# A nanobody against a Bacillota short-chain dehydrogenase

The target is a Bacillota protein from the short-chain dehydrogenases, a family with varied substrate specificities. The sequence used here may represent just one domain.

Target sequence: MEKNVLNTDLTGKVAVVTGASGTLCSIFAKALARAGAKVALLGRNMDKLKELADEIEAEGGIAKGYTCNVMNKANCLQVAEDVLADLGLREQN

The binder is a nanobody (VHH) of 125 residues, with three variable loops, CDR1 to CDR3.

Starting sequence: QVQLQESGGGLVQAGGSLRLSCAASGGTFSDLEMGWFRQAPGKEREFVAASDSSNGRTYYADSVRGRFTISRDNAKNTVYLEMNSLKPEDTAVYYCAADRGFFPKRNVPENYRFWGQGTQVTVSS

Structure prediction before any mutation:
Amino acid sequence: MEKNVLNTDLTGKVAVVTGASGTLCSIFAKALARAGAKVALLGRNMDKLKELADEIEAEGGIAKGYTCNVMNKANCLQVAEDVLADLGLREQN
Amino acid sequence: QVQLQESGGGLVQAGGSLRLSCAASGGTFSDLEMGWFRQAPGKEREFVAASDSSNGRTYYADSVRGRFTISRDNAKNTVYLEMNSLKPEDTAVYYCAADRGFFPKRNVPENYRFWGQGTQVTVSS
């Protein structure tokens, strides 16, 4: 359970948002980035993921987009490895 | 892990043409965001061109727009940079770069995880 999505500090955390090009999930992605999380944006619509990542970076957040079919296990496993390497192991400063 | 190997560099006369190749291995080529960067002696590495994996969009630095073309051959796991109307200012080491995800800014070298060794392009006047 996330401790407090209304008033929490997620600095040093990585958040994975599936369906990130959707309206509701894009709102969640921005909120997580504003809380300090590095956000992995997973979805099928690259143009919408790019727009969302641009918005997050304009506010000073960290986001990276991944095209992903969440019903494809091999794709999900590769994206998980990529997220770990890109956002989980990368020095923040 | 993804490995990249550039080829096709060399010496060419101003106004001439050259095609660089970058062969990728160790991953799924159709998922790779691909880019070309270059670095002249004493200068910072600069963006040249990029190609999106999913929609085929291409991006170019203003200094090369209309002269250079990035393209892909999925059957050969290779990305190309066709360079036309070459100028002495194009002299640099050209690097191929790749990543499986994308940041919004394709012209930032730190957004690419995998890099080739580089190939020298020298344009004589």

The site on the target spans a helical stretch from M46 to E57, a strand from I62 to G65, another helical stretch from Q78 to L87, and the loop residue R90. Numbering runs sequentially along each chain and follows no antibody scheme.

Every structure and binding outcome described here is computed, not measured. Each variant is compared with the template, the best design so far, and its swaps carry forward only if it ranks higher.

## The CDR2 and CDR3 loops

The first variant combines N55T in CDR2 with R100S in CDR3, and it ranks lower than the start. Both side chains become small hydroxyl-bearing ones, and a positive charge disappears. Neither this variant nor the start can be placed reliably on the target, so contacts cannot explain the drop.

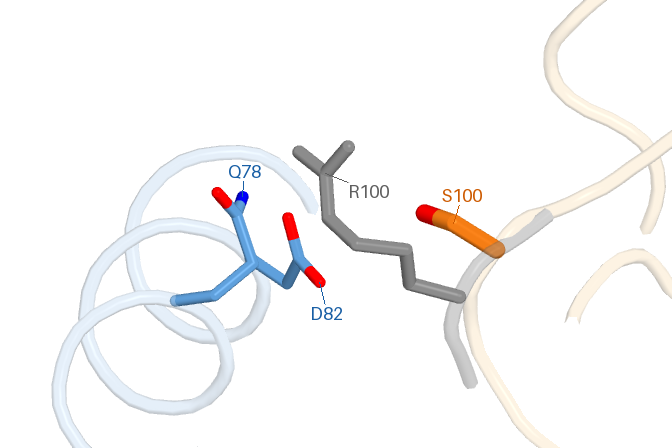
R100S near target Q78 and D82, with the old side chain gray, the new one orange and target residues blue, as in all close-ups. These views use one predicted model apiece and draw its polar contacts as dashes; the description keeps to bonds found in a majority of the models.

Pairing D52E in CDR2 with R106G in CDR3 has a negative predicted effect. One swap lengthens an acid, while the other removes a charge and frees the backbone. The binding geometry stays uncertain, and neither swap can be singled out.

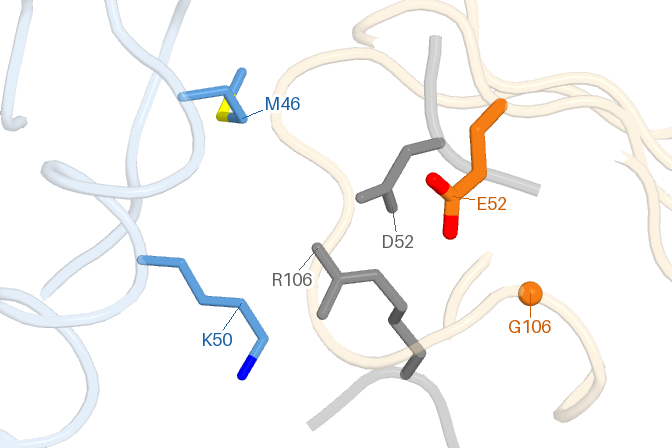
D52E and R106G with target M46 and K50.

When D52E comes with E110D in CDR3, the ranking is about unchanged. Both swaps preserve charge and alter only reach. The nanobody still has no settled position, and the start remains the template.

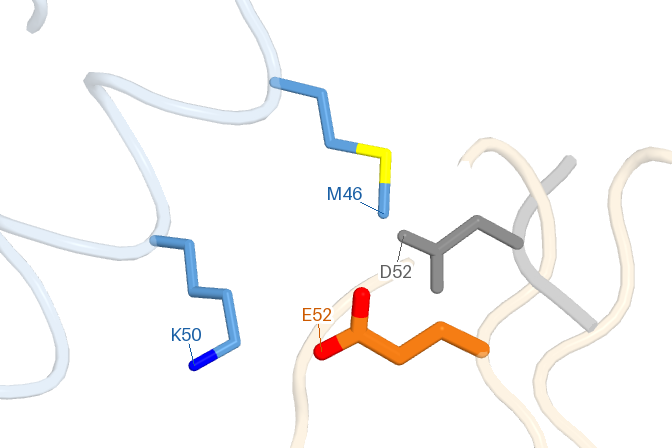
D52E with target M46 and K50.

R106T alone is also roughly neutral and is not kept. This suggests that the long, positive side chain contributes little at this stage, though there are no dependable contacts to check.

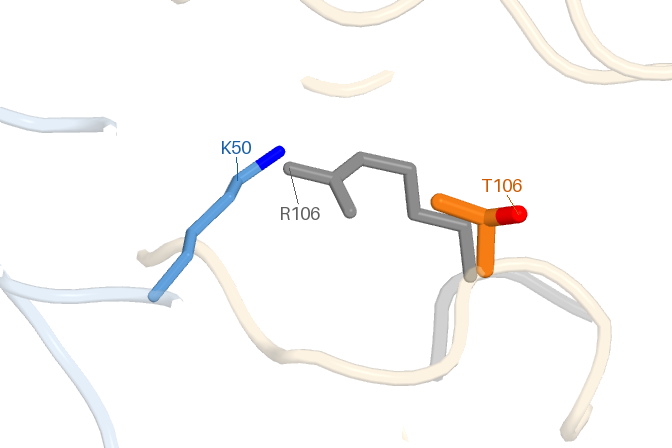
R106T with target K50.

P104N and R106V, both in CDR3, are together predicted to impair binding. The loop loses a rigid proline and trades a charge for a branched hydrophobic group. Without a trustworthy model of the complex, the cause stays open.

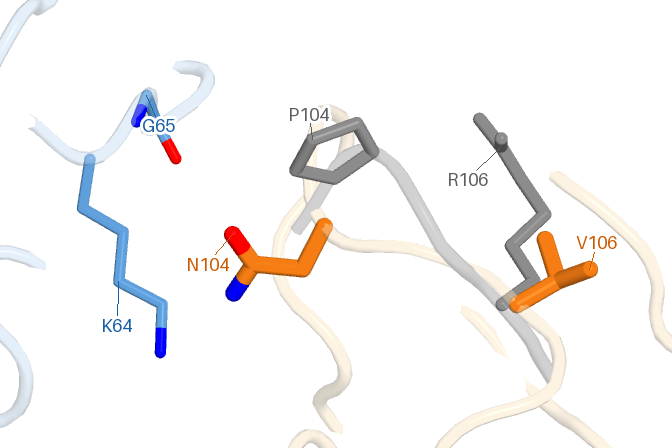
P104N and R106V with target K64 and G65, the old binder laid onto the new pose.

With D99T and F103D in CDR3, the design ranks higher and becomes the template. The nanobody now takes a well-defined position, where its D103 lies against target K64 and forms a salt bridge, a pairing of opposite charges that phenylalanine cannot make. Binder T99 has no consistent contact. Moving an acid from position 99 to 103 plausibly brings it within reach of the lysine, but the swaps share the credit.

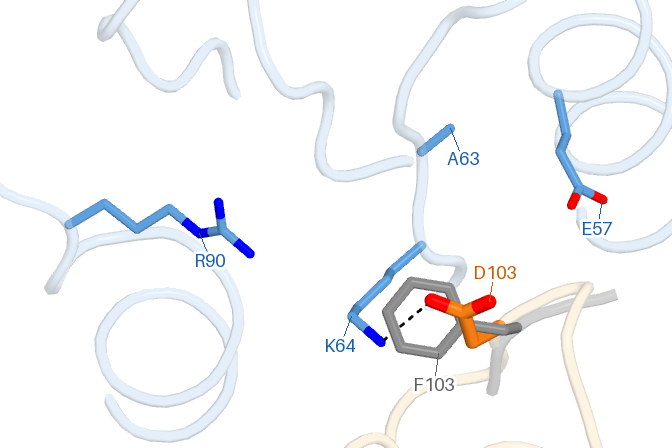
F103D with target E57, A63, K64 and R90.

## Along the target helix from K50 to E57

The variant carrying E33W in CDR1 and K105N in CDR3 ranks far lower. In the template, binder E33 forms a salt bridge with target K50, and binder K105 rests against target E57 and pairs with its charge. Neither tryptophan nor asparagine is charged, and the variant has no reliable placement. Lost charge pairing or the bulk of tryptophan could be responsible.

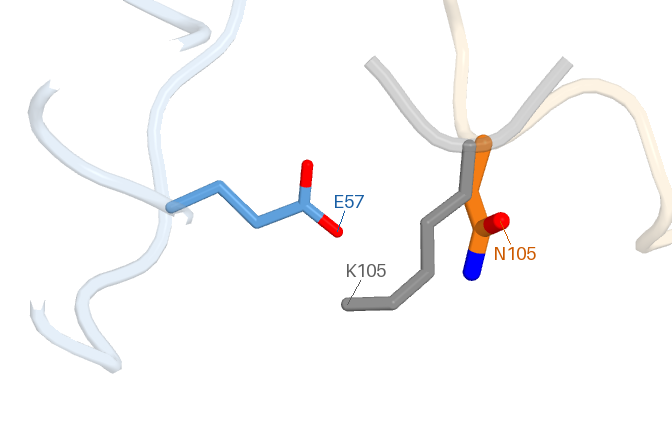
K105N with target E57, the variant laid onto the earlier design's pose.

F102Y, a single CDR3 swap, is predicted to improve binding and joins the template. Binder F102 sits against target K50, A53 and G65, with a backbone-to-backbone hydrogen bond to G65. Tyrosine keeps that bond, lies against K50, A53 and D54, and adds a hydrogen bond to D54. Its hydroxyl appears to suit a surface where room for a ring adjoins an acid.

The change also spreads. Binder S54 gains a hydrogen bond to target K50 and binder T99 gains one to target K64, while binder D103 loses its salt bridge to K64.

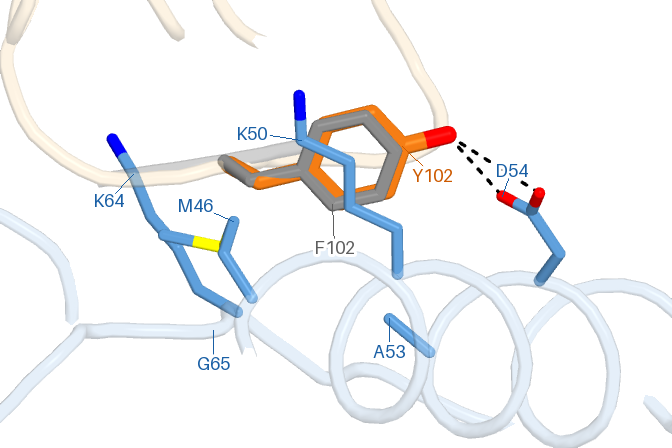
F102Y with target M46, K50, A53, D54, K64 and G65.

For S53N in CDR2 with K105V in CDR3, the predicted effect is positive, and both carry forward. Binder S53 only grazes target K50, whereas the longer asparagine hydrogen-bonds to it. Binder V105 rests against target E57, as the lysine does in the preceding template. The new bond may explain the gain, although no variant isolates it. Target K50 meanwhile loses its salt bridge with binder E33 and its packing against binder D52, so neither contact seems essential.

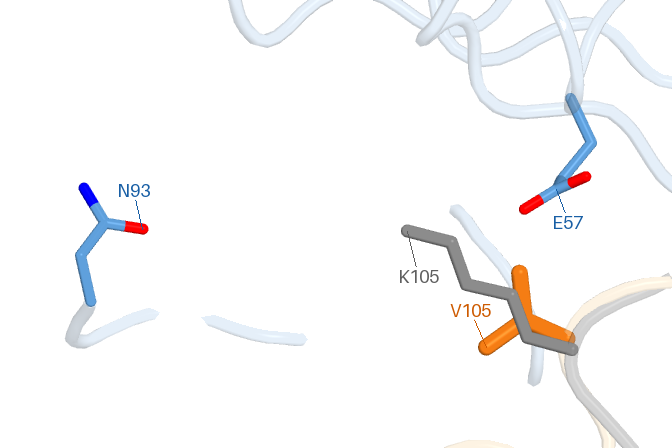
K105V with target E57 and N93.

Introducing D103I and P104Y into CDR3 is predicted to impair binding severely. In the template, binder D103 lies against target K64, and binder P104 fits against target A53 and E57. The variant has no dependable pose. Isoleucine removes a negative charge beside a lysine, and tyrosine puts a large ring where a compact one fits, so either could be at fault.

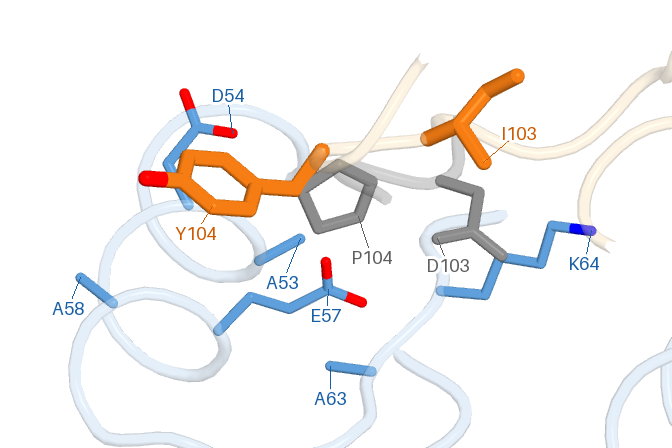
P104Y and D103I with target A53, D54, E57, A58, A63 and K64.

## The helices on either side of the site

E110D with R113G, toward the end of CDR3, ranks far lower. Binder E110 only brushes target R90 in the template, but binder R113 forms a salt bridge with target D82 and leans on A85. After the swaps, the placement becomes uncertain. Glycine supplies neither charge nor packing surface, making R113G the likelier cause, though the shortened acid may also matter.

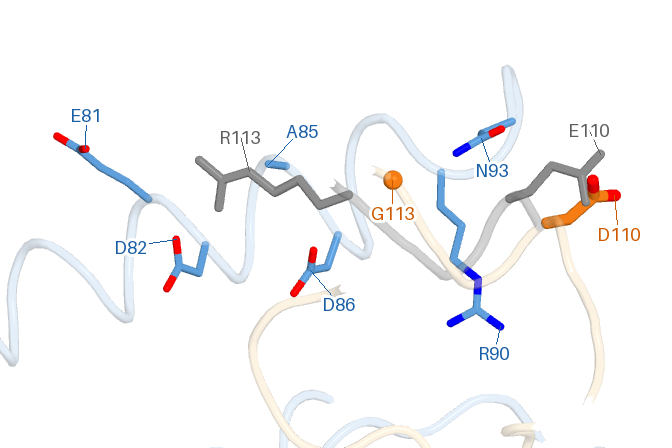
R113G and E110D with target E81, D82, A85, D86, R90 and N93.

The predicted effect of S54T in CDR2 with P104Y in CDR3 is strongly negative. Binder S54 by now has only a glancing contact with target K50, while binder P104 sits against target A53 and E57. Once again, a variant with tyrosine at 104 has no settled pose, which casts suspicion on that shared swap.

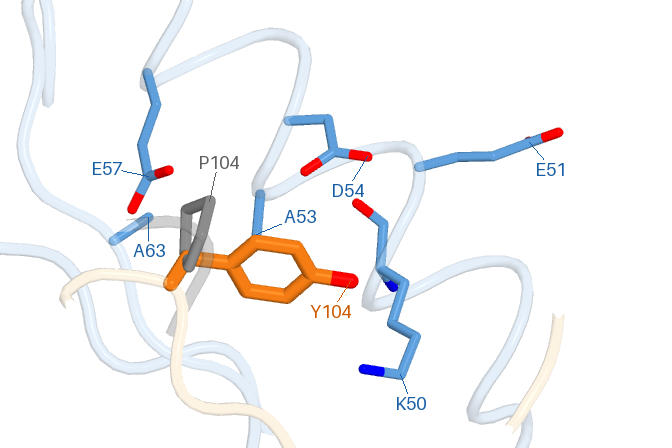
P104Y with target K50, E51, A53, D54, E57 and A63.

P104Q on its own also ranks far lower. Here, replacing the proline that meets target A53 and E57 is enough to unsettle the modelled complex. Proline restricts the backbone and offers a small nonpolar surface, so it may both shape CDR3 and fit the helix. That reading agrees with the lower ranks of the variants carrying asparagine or tyrosine here.

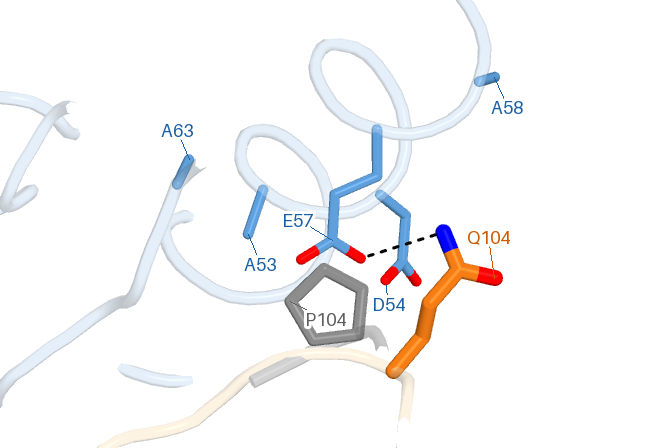
P104Q with target A53, D54, E57, A58 and A63.

In CDR2, the single swap D52F is predicted to impair binding greatly. Binder D52 forms a salt bridge with target K50 in the template, and with phenylalanine no reliable arrangement emerges. A bulky, uncharged ring probably cannot stand in for the acid. The earlier D52E variants keep the charge, but they lack a defined pose and say little about whether glutamate would serve here.

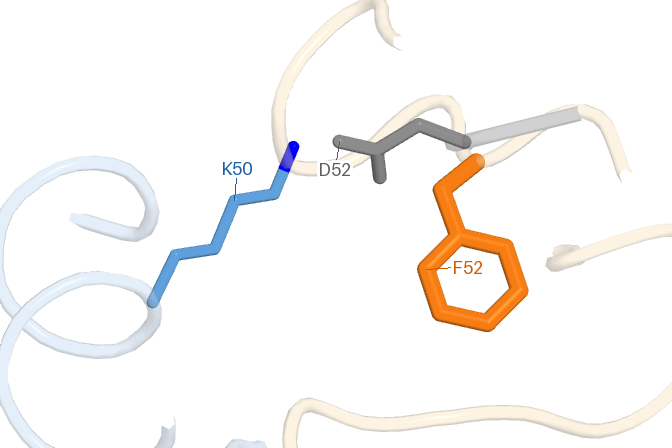
D52F with target K50, the variant laid onto the earlier design's pose.

## The target strand and its surroundings

Combining T99D and R113L in CDR3 has a large negative predicted effect. The template's T99 hydrogen-bonds to target K64, and its R113 engages target D82 and A85. The variant cannot be placed with confidence. Leucine might still cover the alanine but cannot pair with the acid. Restoring aspartate at 99 looks attractive beside a lysine, yet it does not rescue this variant, and its own effect is unknown.

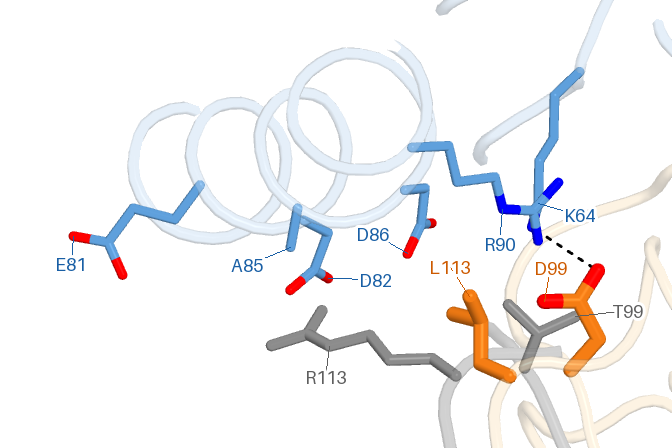
R113L and T99D with target K64, E81, D82, A85, D86 and R90.

With T99V and Y102V in CDR3, the design ranks far lower. In the template, binder Y102 lies across target M46, K50, A53 and D54 and hydrogen-bonds to D54 and the G65 backbone. Valine lacks both its broad ring and its hydroxyl. At 99, valine mimics threonine's shape but has no side-chain oxygen to offer target K64. Either loss could explain why the pose becomes uncertain.

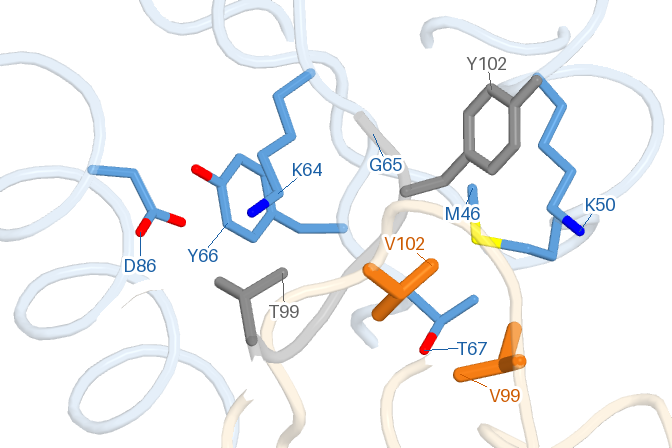
Y102V and T99V with target M46, K50, K64, G65, Y66, T67 and D86.

N55E in CDR2 and V105R in CDR3 are together predicted to improve binding, and both enter the template. Binder N55 skims target K50, whereas E55 makes no lasting contact. At 105, valine's contact with target E57 gives way to arginine lying against target I62, close to the like charge of target R90. Arginine's long hydrocarbon stem may suit isoleucine, but the nearby charge should repel it, so the contacts do not clearly explain the gain.

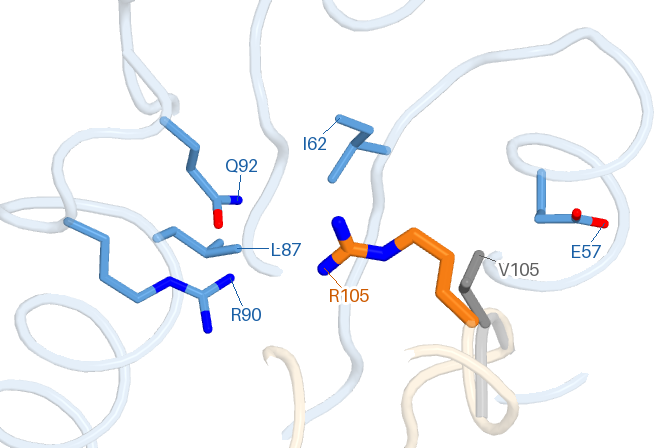
V105R with target E57, I62, L87, R90 and Q92.

The CDR3 pair R100Y and D103L ranks far lower. The template's R100 makes a backbone hydrogen bond with target K64, rests on Q78 and forms a salt bridge with D82, while binder D103 lies against K64. The variant has no well-defined pose. Each swap removes a charge that complements its target neighbor, a plausible cause that cannot be divided between them.

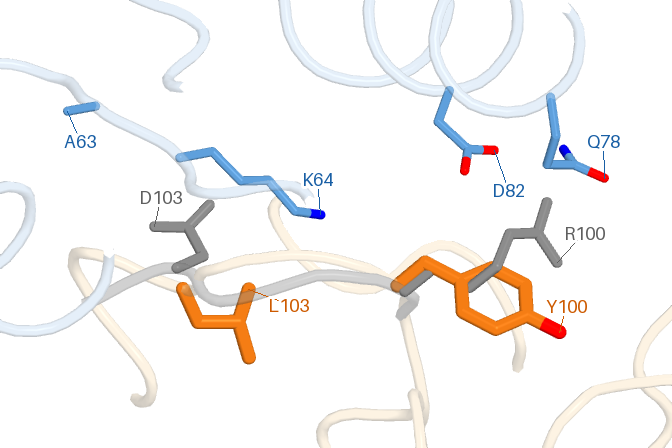
R100Y and D103L with target A63, K64, Q78 and D82, the variant laid onto the earlier design's pose.

## The whole interface

The best design carries S53N, N55E, D99T, F102Y, F103D and K105R, the last reached by way of valine. It ranks far higher than the start, and its interface is predicted with confidence.

Final sequence: QVQLQESGGGLVQAGGSLRLSCAASGGTFSDLEMGWFRQAPGKEREFVAASDNSEGRTYYADSVRGRFTISRDNAKNTVYLEMNSLKPEDTAVYYCAATRGYDPRRNVPENYRFWGQGTQVTVSS

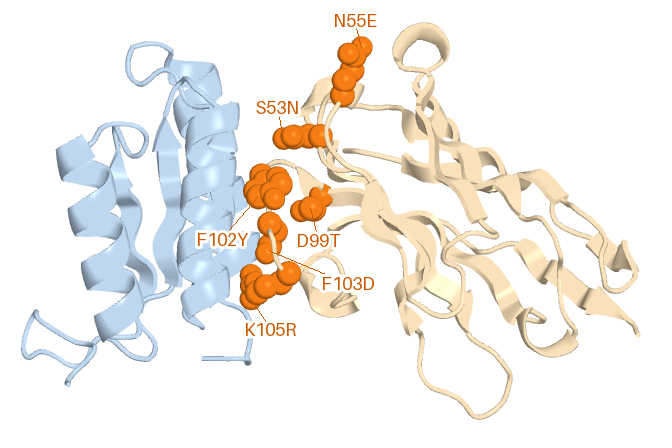
The whole final complex, with the target pale blue, the binder pale orange and the side chains that differ from the start as orange spheres.

The predictions favor a binder whose CDR3 reaches across the target strand and both helices. Single swaps give the clearest support: tyrosine at binder position 102 for packing and a hydrogen bond to target D54, proline at 104 against target A53 and E57, and aspartate at 52 in CDR2 to pair with target K50.

Paired swaps and contacts suggest the rest. The favored binder has asparagine at 53 for target K50, threonine at 99 and aspartate at 103 around target K64, and arginines at 100 and 113 for target D82. Binder E110, through a backbone bond, and N111 also hydrogen-bond to target R90, though their individual worth is untested. Position 105 appears more tolerant, since lysine, valine and arginine all occur in well-defined complexes.

The predictions argue against replacing the proline at 104, shrinking the aromatic residue at 102, or putting uncharged side chains at 52, 100, 103 or 113. On this highly charged surface, they favor matched charges and well-placed hydrogen bonds over added hydrophobic bulk.